A nanobody against a YqaI-like protein from Bacillaceae

The site on this YqaI-like protein from Bacillaceae posed a problem of mixed chemistry. Its short strands and loops set greasy side chains beside acidic ones, and a binder had to cover the former without depriving the latter of water or hydrogen-bond partners. All structures and binding effects described here came from computation, not measurement.

The target: MRDHPVIEQINRTGFPNMISQPVHAGIDYFGSEILAGDEIVIDENTGEVVLKENLEDYLVEVYEFRFTTAE

The starting nanobody, 121 residues long: QVQLQESGGGLEQPGGSLRLSCATSGVKGEILAVGWYRQAPGKQRELVATFDSDDTTDYADFVEGRFTISRDNAKNTVYLQMNGLRPEDTAVYYCHALIRYGGLPFGFDYWGQGTQVTVSS

Folding the sequences together gives this model.
């Protein structure tokens, strides 16, 4: 059963109106708590969300990126 | 990339009918709501009709039973059947989707480019 406050606001105004307590967070891909004001990255290819601070770990895990130094 | 593509707008006489279509693609998040808004010249964009994630529909009061929202999930398409058209229905009609990603408690708005509906006297 879904919480309808977001849907109700969109039906009235046409703009997203987030849940009334924006300090309550989502959870990123790794299980880290997301708070209002945190920088996030959305991977629109997978539908996942990650805290920007966790982006490199995400790229390594999901896309097998390798971070290194050019010599 | 989320894309919303409207079609089916045009010129109609009062009392006439039009059917708008919105094809959706690139949706990898959860659709919390999808539907139709409109904007007439000099006015703010306003809700016409929506589905939510539970398939509950909602209509603006001005619709007065004349419009019906529907969808075909196999075609990823949302429709607005517009009957009993009036000159005041003249506007650009926009497809809208609210899409949520991952574990976020909120979604992001996506809009199509709009399709013109004109009802002449």
């Amino acid at each position: 059963m879904r919480d309808h406050p977001v849907i109700e606001q969109i039906n009235r105004t046409g703009f997203p109106n987030m849940i009334s307590q924006p300090v309550h967070a989502g959870i990123d891909y790794f299980g880290s708590e997301i708070l209002a004001g945190d920088e996030i990255v959305i991977d629109e290819n997978t539908g996942e969300v990650v805290l920007k601070e966790n982006l490199e770990d995400y790229l390594v895990e999901v896309y097998e990126f390798r971070f290194t130094t050019a010599e | 990339q989320v894309q919303l593509q409207e079609s089916g707008g045009g010129l109609e006489q009062p009392g006439g009918s039009l059917r708008l279509s919105c094809a959706t693609s690139g949706v990898k998040g959860e659709i919390l709501a999808v539907g139709w808004y409109r904007q007439a010249p000099g006015k703010q964009r306003e809700l016409v009709a929506t589905f939510d994630s539970d398939d509950t529909t909602d209509y603006a009061d001005f619709v007065e039973g004349r419009f019906t929202i529907s969808r075909d999930n196999a075609k990823n398409t949302v429709y607005l059947q517009m009957n009993g058209l009036r000159p005041e229905d003249t506007a650009v009609y926009y497809c809208h989707a609210l899409i949520r990603y991952g574990g976020l408690p909120f979604g992001f708005d996506y809009w199509g480019q709009g399709t013109q509906v004109t009802v002449s006297s």

Numbering runs sequentially along each chain, with no antibody scheme applied. Each design was built on the best one so far, called the reference, and compared with it. The starting nanobody, the initial reference, could not be placed reliably on the target.

The first design carried p.Arg100Tyr in CDR3, where the arginine had no assignable contacts. The mutant was predicted to bind less avidly than the reference. It too lacked a dependable pose, so nothing at the interface explained the cost of trading a charge for an aromatic ring.

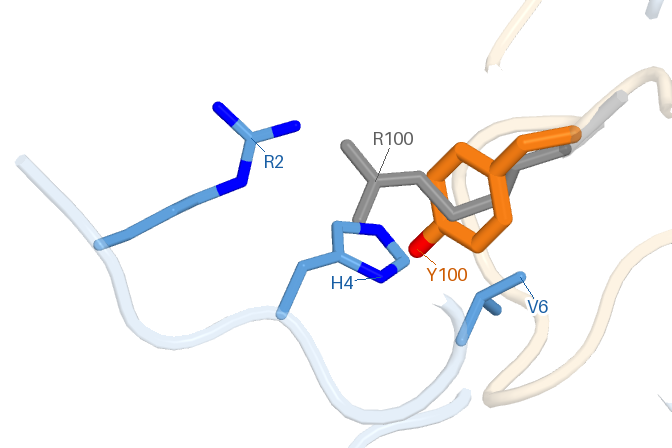
The binder's p.Arg100Tyr with target Arg2, His4 and Val6, showing the old side chain in gray, the new one in orange and target residues in blue. Only one of the repeated predictions is pictured each time, with dashes for its possible hydrogen bonds; only those that persist from model to model count as bonds in the text.

Next came p.Gly107Ile + p.Tyr110Ile, at two CDR3 positions whose partners were likewise unknown. With both made, binding was expected to be poorer. The complex stayed ill defined, and the two β-branched side chains were dropped with no way to divide the blame.

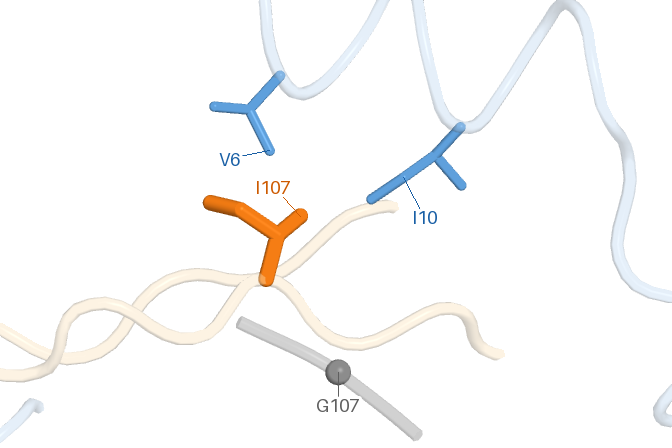
The binder's p.Gly107Ile with target Val6 and Ile10.

The pair p.Gly102Leu + p.Leu104Pro altered the middle of CDR3, again without known contacts to start from. Introducing it brought a predicted decline in binding, and no convincing pose emerged. Both substitutions restrict the backbone, which may have kept the loop from a useful shape.

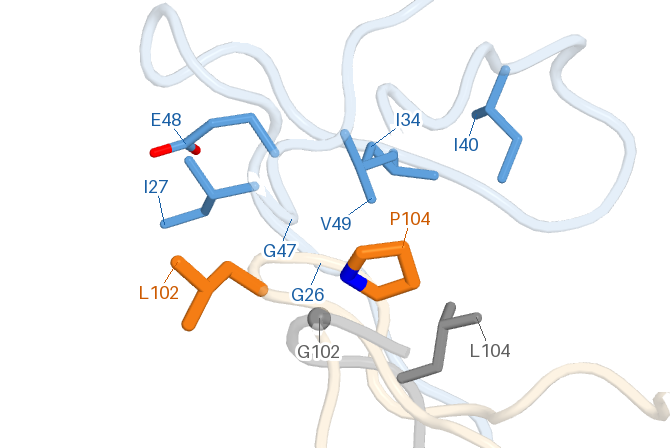
The binder's p.Gly102Leu + p.Leu104Pro with target residues including Ile27, Ile40, Gly47 and Val49.

In p.Tyr101Trp + p.Gly102Asn, two adjacent CDR3 residues with no established partners were replaced. Once the binder acquired them, the modelled complex was more stable, and it now had a definite pose. Trp101 lay against target Ile42, Glu44, Gly47 and Val49, while Asn102 formed a main-chain hydrogen bond with the backbone of target Gly47. The broad indole plausibly covered the hydrophobic strand surface better than a phenol could, though neither substitution was tried alone. This design became the reference.

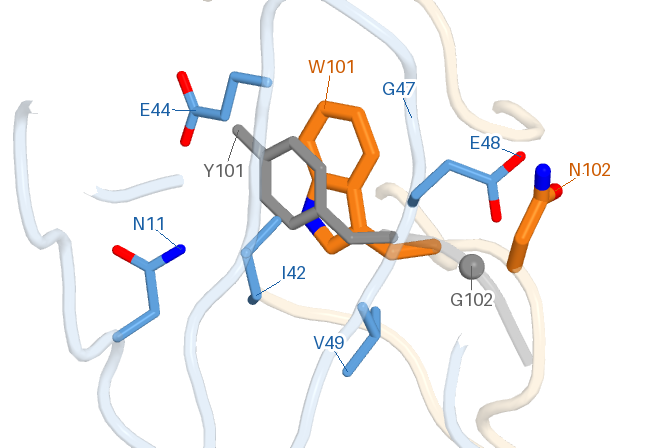
The binder's p.Tyr101Trp + p.Gly102Asn with target residues including Ile42, Glu44, Gly47, Glu48 and Val49.

The design p.Phe108Tyr + p.Tyr110Leu moved further along CDR3. Phe108 had rested on target Ile42, and Tyr110 had both touched and hydrogen-bonded to target Glu44. Recognition of the target was predicted to deteriorate sharply, and the pose became uncertain. Leucine cannot supply a side-chain hydrogen bond, and a new hydroxyl may have been unwelcome near the isoleucine; either could have contributed.

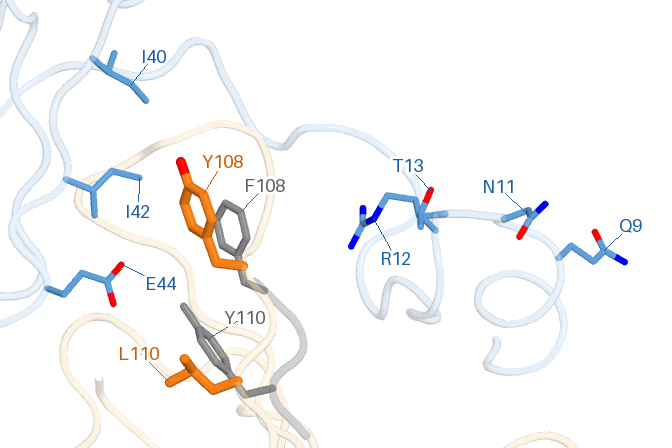
The binder's p.Phe108Tyr + p.Tyr110Leu with target residues including Ile40, Ile42 and Glu44.

The same contacts with target Ile42 and Glu44 were at stake in p.Phe108Ser + p.Tyr110Arg. This mutant was expected to bind less avidly than the reference, and it could not be placed with assurance. Arginine could in principle pair with the glutamate, but serine offers little cover for an isoleucine. Both pairs were consistent with a need for a nonpolar ring at 108, a tyrosine at 110, or both.

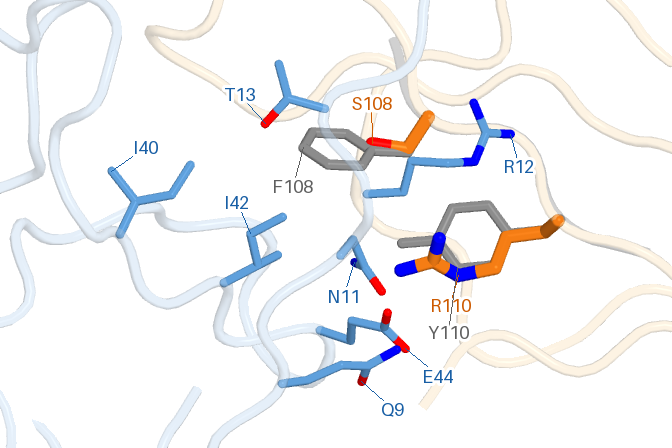
The binder's p.Phe108Ser + p.Tyr110Arg, laid onto the earlier design's pose, with target residues including Ile40, Ile42 and Glu44.

The single substitution p.Gly103Ser fell on a CDR3 glycine whose backbone was hydrogen-bonded to that of target Ile27. With it made, binding was predicted to be much poorer, and no reliable pose remained. Serine retains the same main-chain bonding groups, so the likely problem was having a side chain at all. The position may have been too tight, or required backbone angles that only glycine adopts easily.

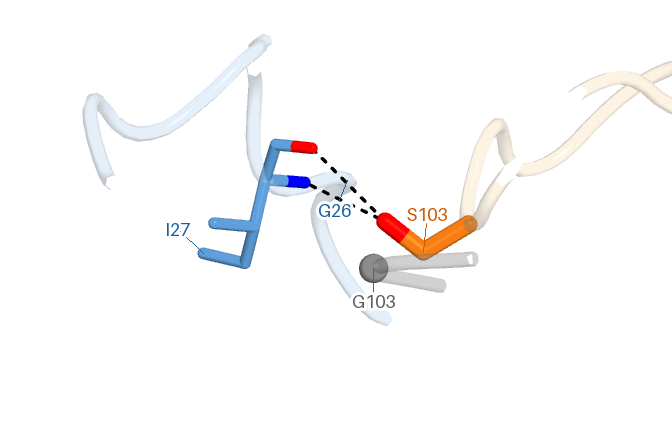
The binder's p.Gly103Ser with target Gly26 and Ile27.

The design p.Lys28Thr + p.Phe106Tyr involved two loops. Lys28 in CDR1 had leaned on target Thr46, whereas Phe106 in CDR3 had no persistent partner. Introducing the pair gave a computed improvement in binding, along with a shift in pose. Thr28 hydrogen-bonded to the backbone of target Glu44 and Gly47 and sat against Asn45, while Tyr106 still made no lasting contact. A short hydroxyl side chain probably suited this turn better than a long, mobile lysine, but an indirect contribution from Tyr106 could not be excluded. Both were carried forward in the new reference.

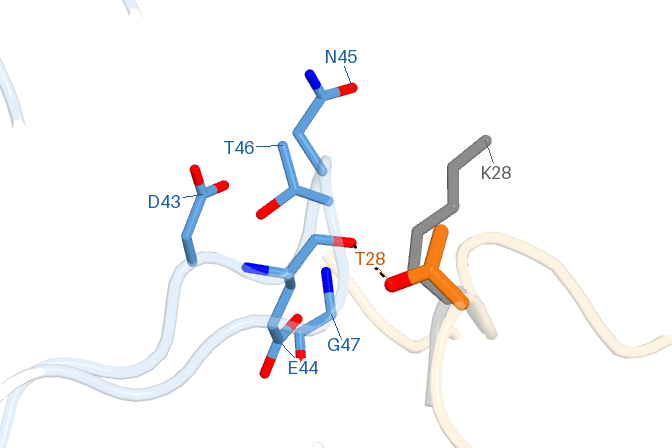
The binder's p.Lys28Thr, with the old binder laid onto the new pose, beside target Asp43, Glu44, Asn45, Thr46 and Gly47.

Then p.Tyr106His replaced that tyrosine, which had no regular contact with the target. With the histidine acquired, the complex was predicted to be far less stable, and its pose was no longer trustworthy. Direct contacts did not explain this. Perhaps the larger, less polar ring had helped hold CDR3 in shape.

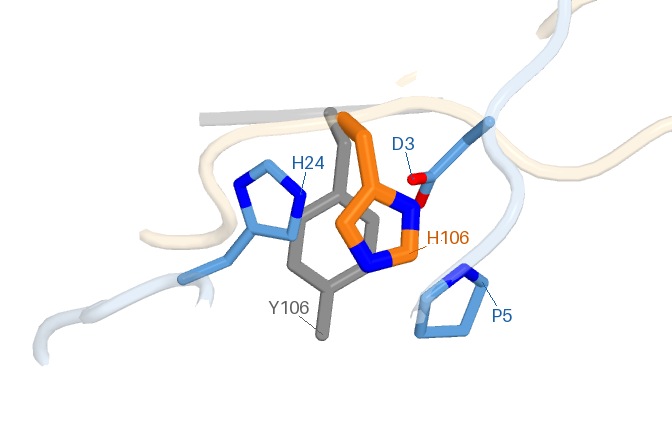
The binder's p.Tyr106His, laid onto the earlier design's pose, with target Asp3, Pro5 and His24.

Two binder glycines were exchanged in p.Gly26Asn + p.Gly103Leu. The first, in CDR1, had only grazed target Glu44, and the second had made the backbone bond to target Ile27. Predicted recognition deteriorated severely, leaving no credible pose. Since serine alone at 103 had been so costly, leucine there could have accounted for the loss, and the effect of the binder's Asn26 remained unknown.

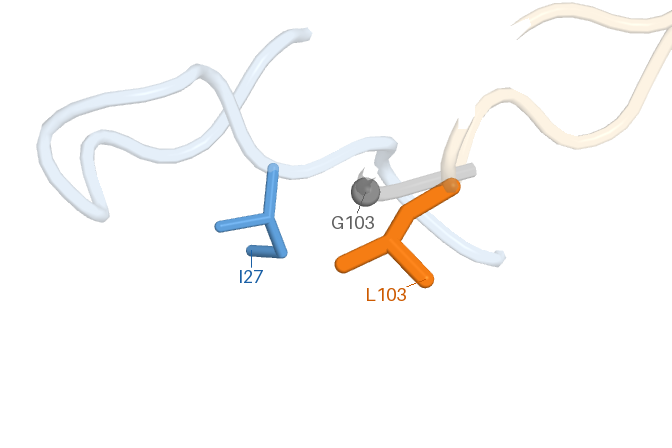
The binder's p.Gly103Leu with target Ile27.

In p.Leu98Tyr + p.Tyr106Leu, neither of the original CDR3 residues had held a stable contact with the target. The mutant was expected to bind far less avidly than the reference. The new residues found no lasting partners either, but their neighbours changed: Trp101 lost its contact with target Val49 and Asn102 its packing against target Glu48, although Leu104 reached target Ile40. This suggested a rearranged loop. It fitted a supporting role for a six-membered ring at 106, though Tyr98 might equally have been responsible.

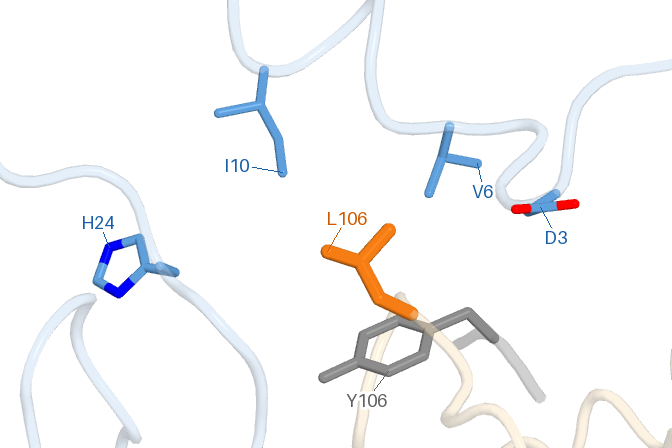
The binder's p.Tyr106Leu with target Asp3, Val6, Ile10 and His24.

The substitution p.Pro105Asn removed a CDR3 proline that had sat against target Ala25. With this change, binding was predicted to be better. Asn105 kept that contact, hydrogen-bonded to the backbone of target His24, and formed a main-chain bond with Ala25; the binder's Leu104 also gained contact with target Ile40. Proline has no backbone NH, whereas asparagine offers both that and a short amide side chain, which probably let the loop engage the edge of the strand. This design took over as the reference.

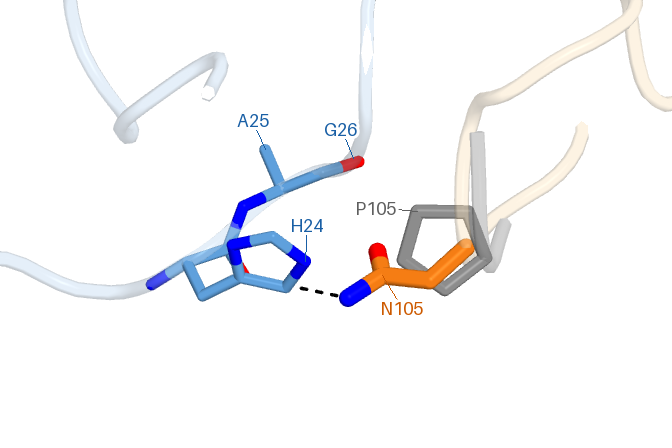
The binder's p.Pro105Asn with target His24, Ala25 and Gly26.

The design p.Leu104Gly + p.Asn105Gln changed the leucine that covered target Ile40 and Val49 and the asparagine bonded to target His24 and Ala25. Introducing them produced a steep decline in predicted binding and left the pose unresolved. Glycine removed the hydrophobic side chain, and glutamine's extra methylene may have carried the amide past its partner. Their separate costs could not be told apart.

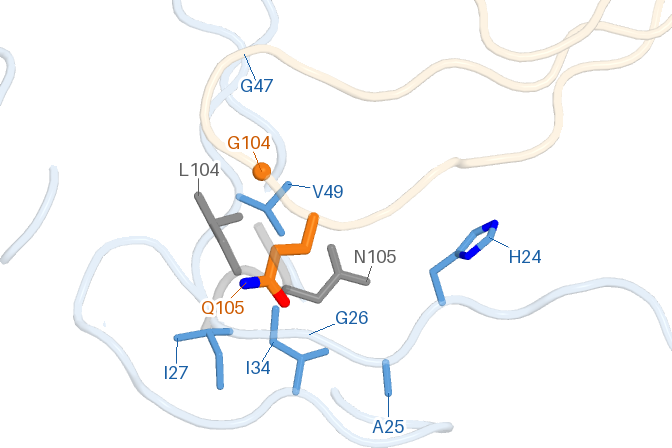
The binder's p.Leu104Gly + p.Asn105Gln with target residues including His24, Ala25, Ile27 and Val49.

With p.Val34Met, the change fell on a CDR1 valine that had no consistent target contact. After the binder acquired methionine, the modelled complex was about as stable as before. The longer side chain did not engage the target either, presumably being too distant to matter, and the valine was kept.

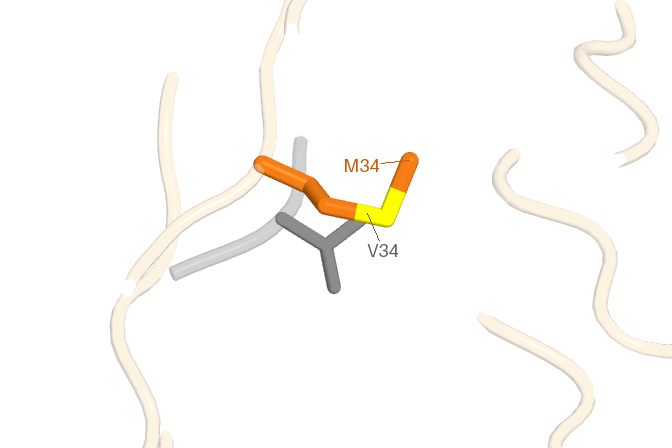
The binder's p.Val34Met, with no target residue close enough to be drawn.

The pair p.Thr28Asn + p.Leu104Val replaced the threonine bonded to the backbone of target Glu44 and Gly47 and the leucine spanning target Ile40 and Val49. Recognition was predicted to deteriorate. Asn28 still touched target Asn45 and bonded to the backbone of Glu44, but exchanged its Gly47 bond for one to the Asn45 backbone. Val104 reached only Val49. The binder's Phe108 picked up target Ile40 and its Tyr110 touched target Glu44, apparently without compensating. The shorter aliphatic reach, the altered bonding or both probably lay behind the loss, and the reference stood.

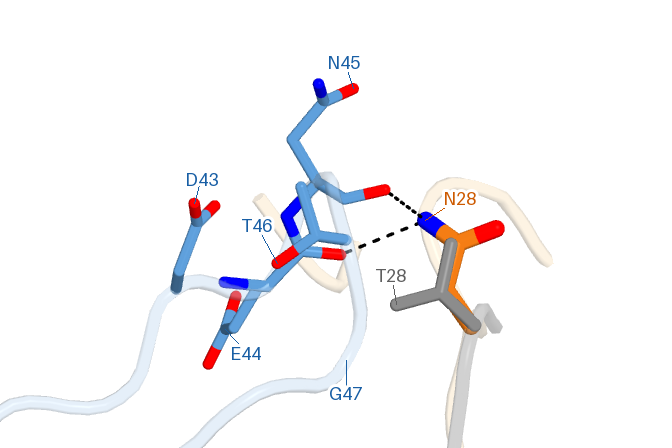
The binder's p.Thr28Asn with target Asp43, Glu44, Asn45, Thr46 and Gly47.

The substitution p.Leu32Ile exchanged isomers at a CDR1 position with no sustained target contact. The mutant was expected to bind much as the reference did. Isoleucine likewise stayed clear of the target, so the moved branch probably mattered little, and it was not adopted.

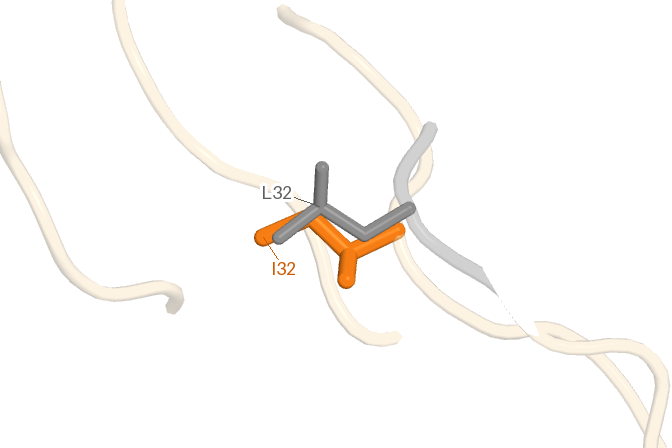
The binder's p.Leu32Ile, with no target residue near enough to be shown.

In CDR2, p.Thr56Arg replaced a threonine that had no steady partner on the target. With it made, predicted binding was comparable. Arg56 formed no lasting contact, suggesting that a positive charge this far from the interface gained little even against an acidic protein. The reference was unchanged.

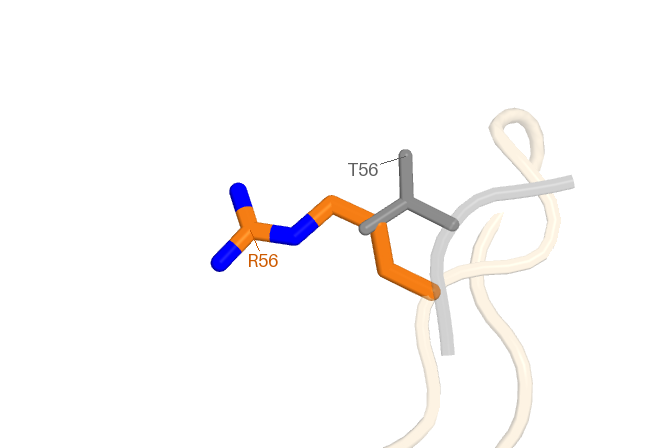
The binder's p.Thr56Arg, with no target residue within drawing range.

The best design overall carried p.Lys28Thr + p.Tyr101Trp + p.Gly102Asn + p.Pro105Asn + p.Phe106Tyr. It was predicted to bind far better than the starting nanobody, although confidence in its modelled interface was only moderate.

Its sequence: QVQLQESGGGLEQPGGSLRLSCATSGVTGEILAVGWYRQAPGKQRELVATFDSDDTTDYADFVEGRFTISRDNAKNTVYLQMNGLRPEDTAVYYCHALIRWNGLNYGFDYWGQGTQVTVSS

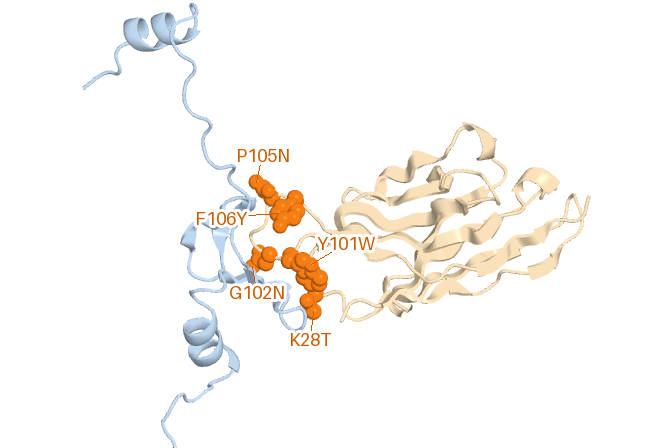
The whole final complex, with the target in pale blue, the binder in pale orange and the side chains that differ from the start as orange spheres.

Taken together, the predictions favored a CDR3 that combined hydrophobic cover with hydrogen bonds to the target's backbone. The cover came from a large aromatic at binder position 101, over target Ile42 and Val49, a leucine at 104 long enough to span Ile40 and Val49, and a phenylalanine at 108 against Ile42. The bonds came from small residues: Asn102 to the backbone of target Gly47 and also to Glu48, Gly103 to the backbone of Ile27, and Asn105 to that of His24 and Ala25. Outside CDR3, Thr28 held the turn from target Glu44 to Gly47, and the backbone of framework Val2 bonded to Glu44.

The predictions argued most clearly against a side chain at binder position 103, proline at 105 and histidine at 106, where tyrosine or phenylalanine seemed useful despite making no steady contact. On the weaker evidence of paired substitutions, they also discouraged shortening Leu104, lengthening Asn105, and replacing Thr28, Phe108 or Tyr110. The changes tried at 32, 34 and 56 made little difference, and the favored interface rested on close nonpolar fit and short, neutral hydrogen-bonding groups more than on added charge.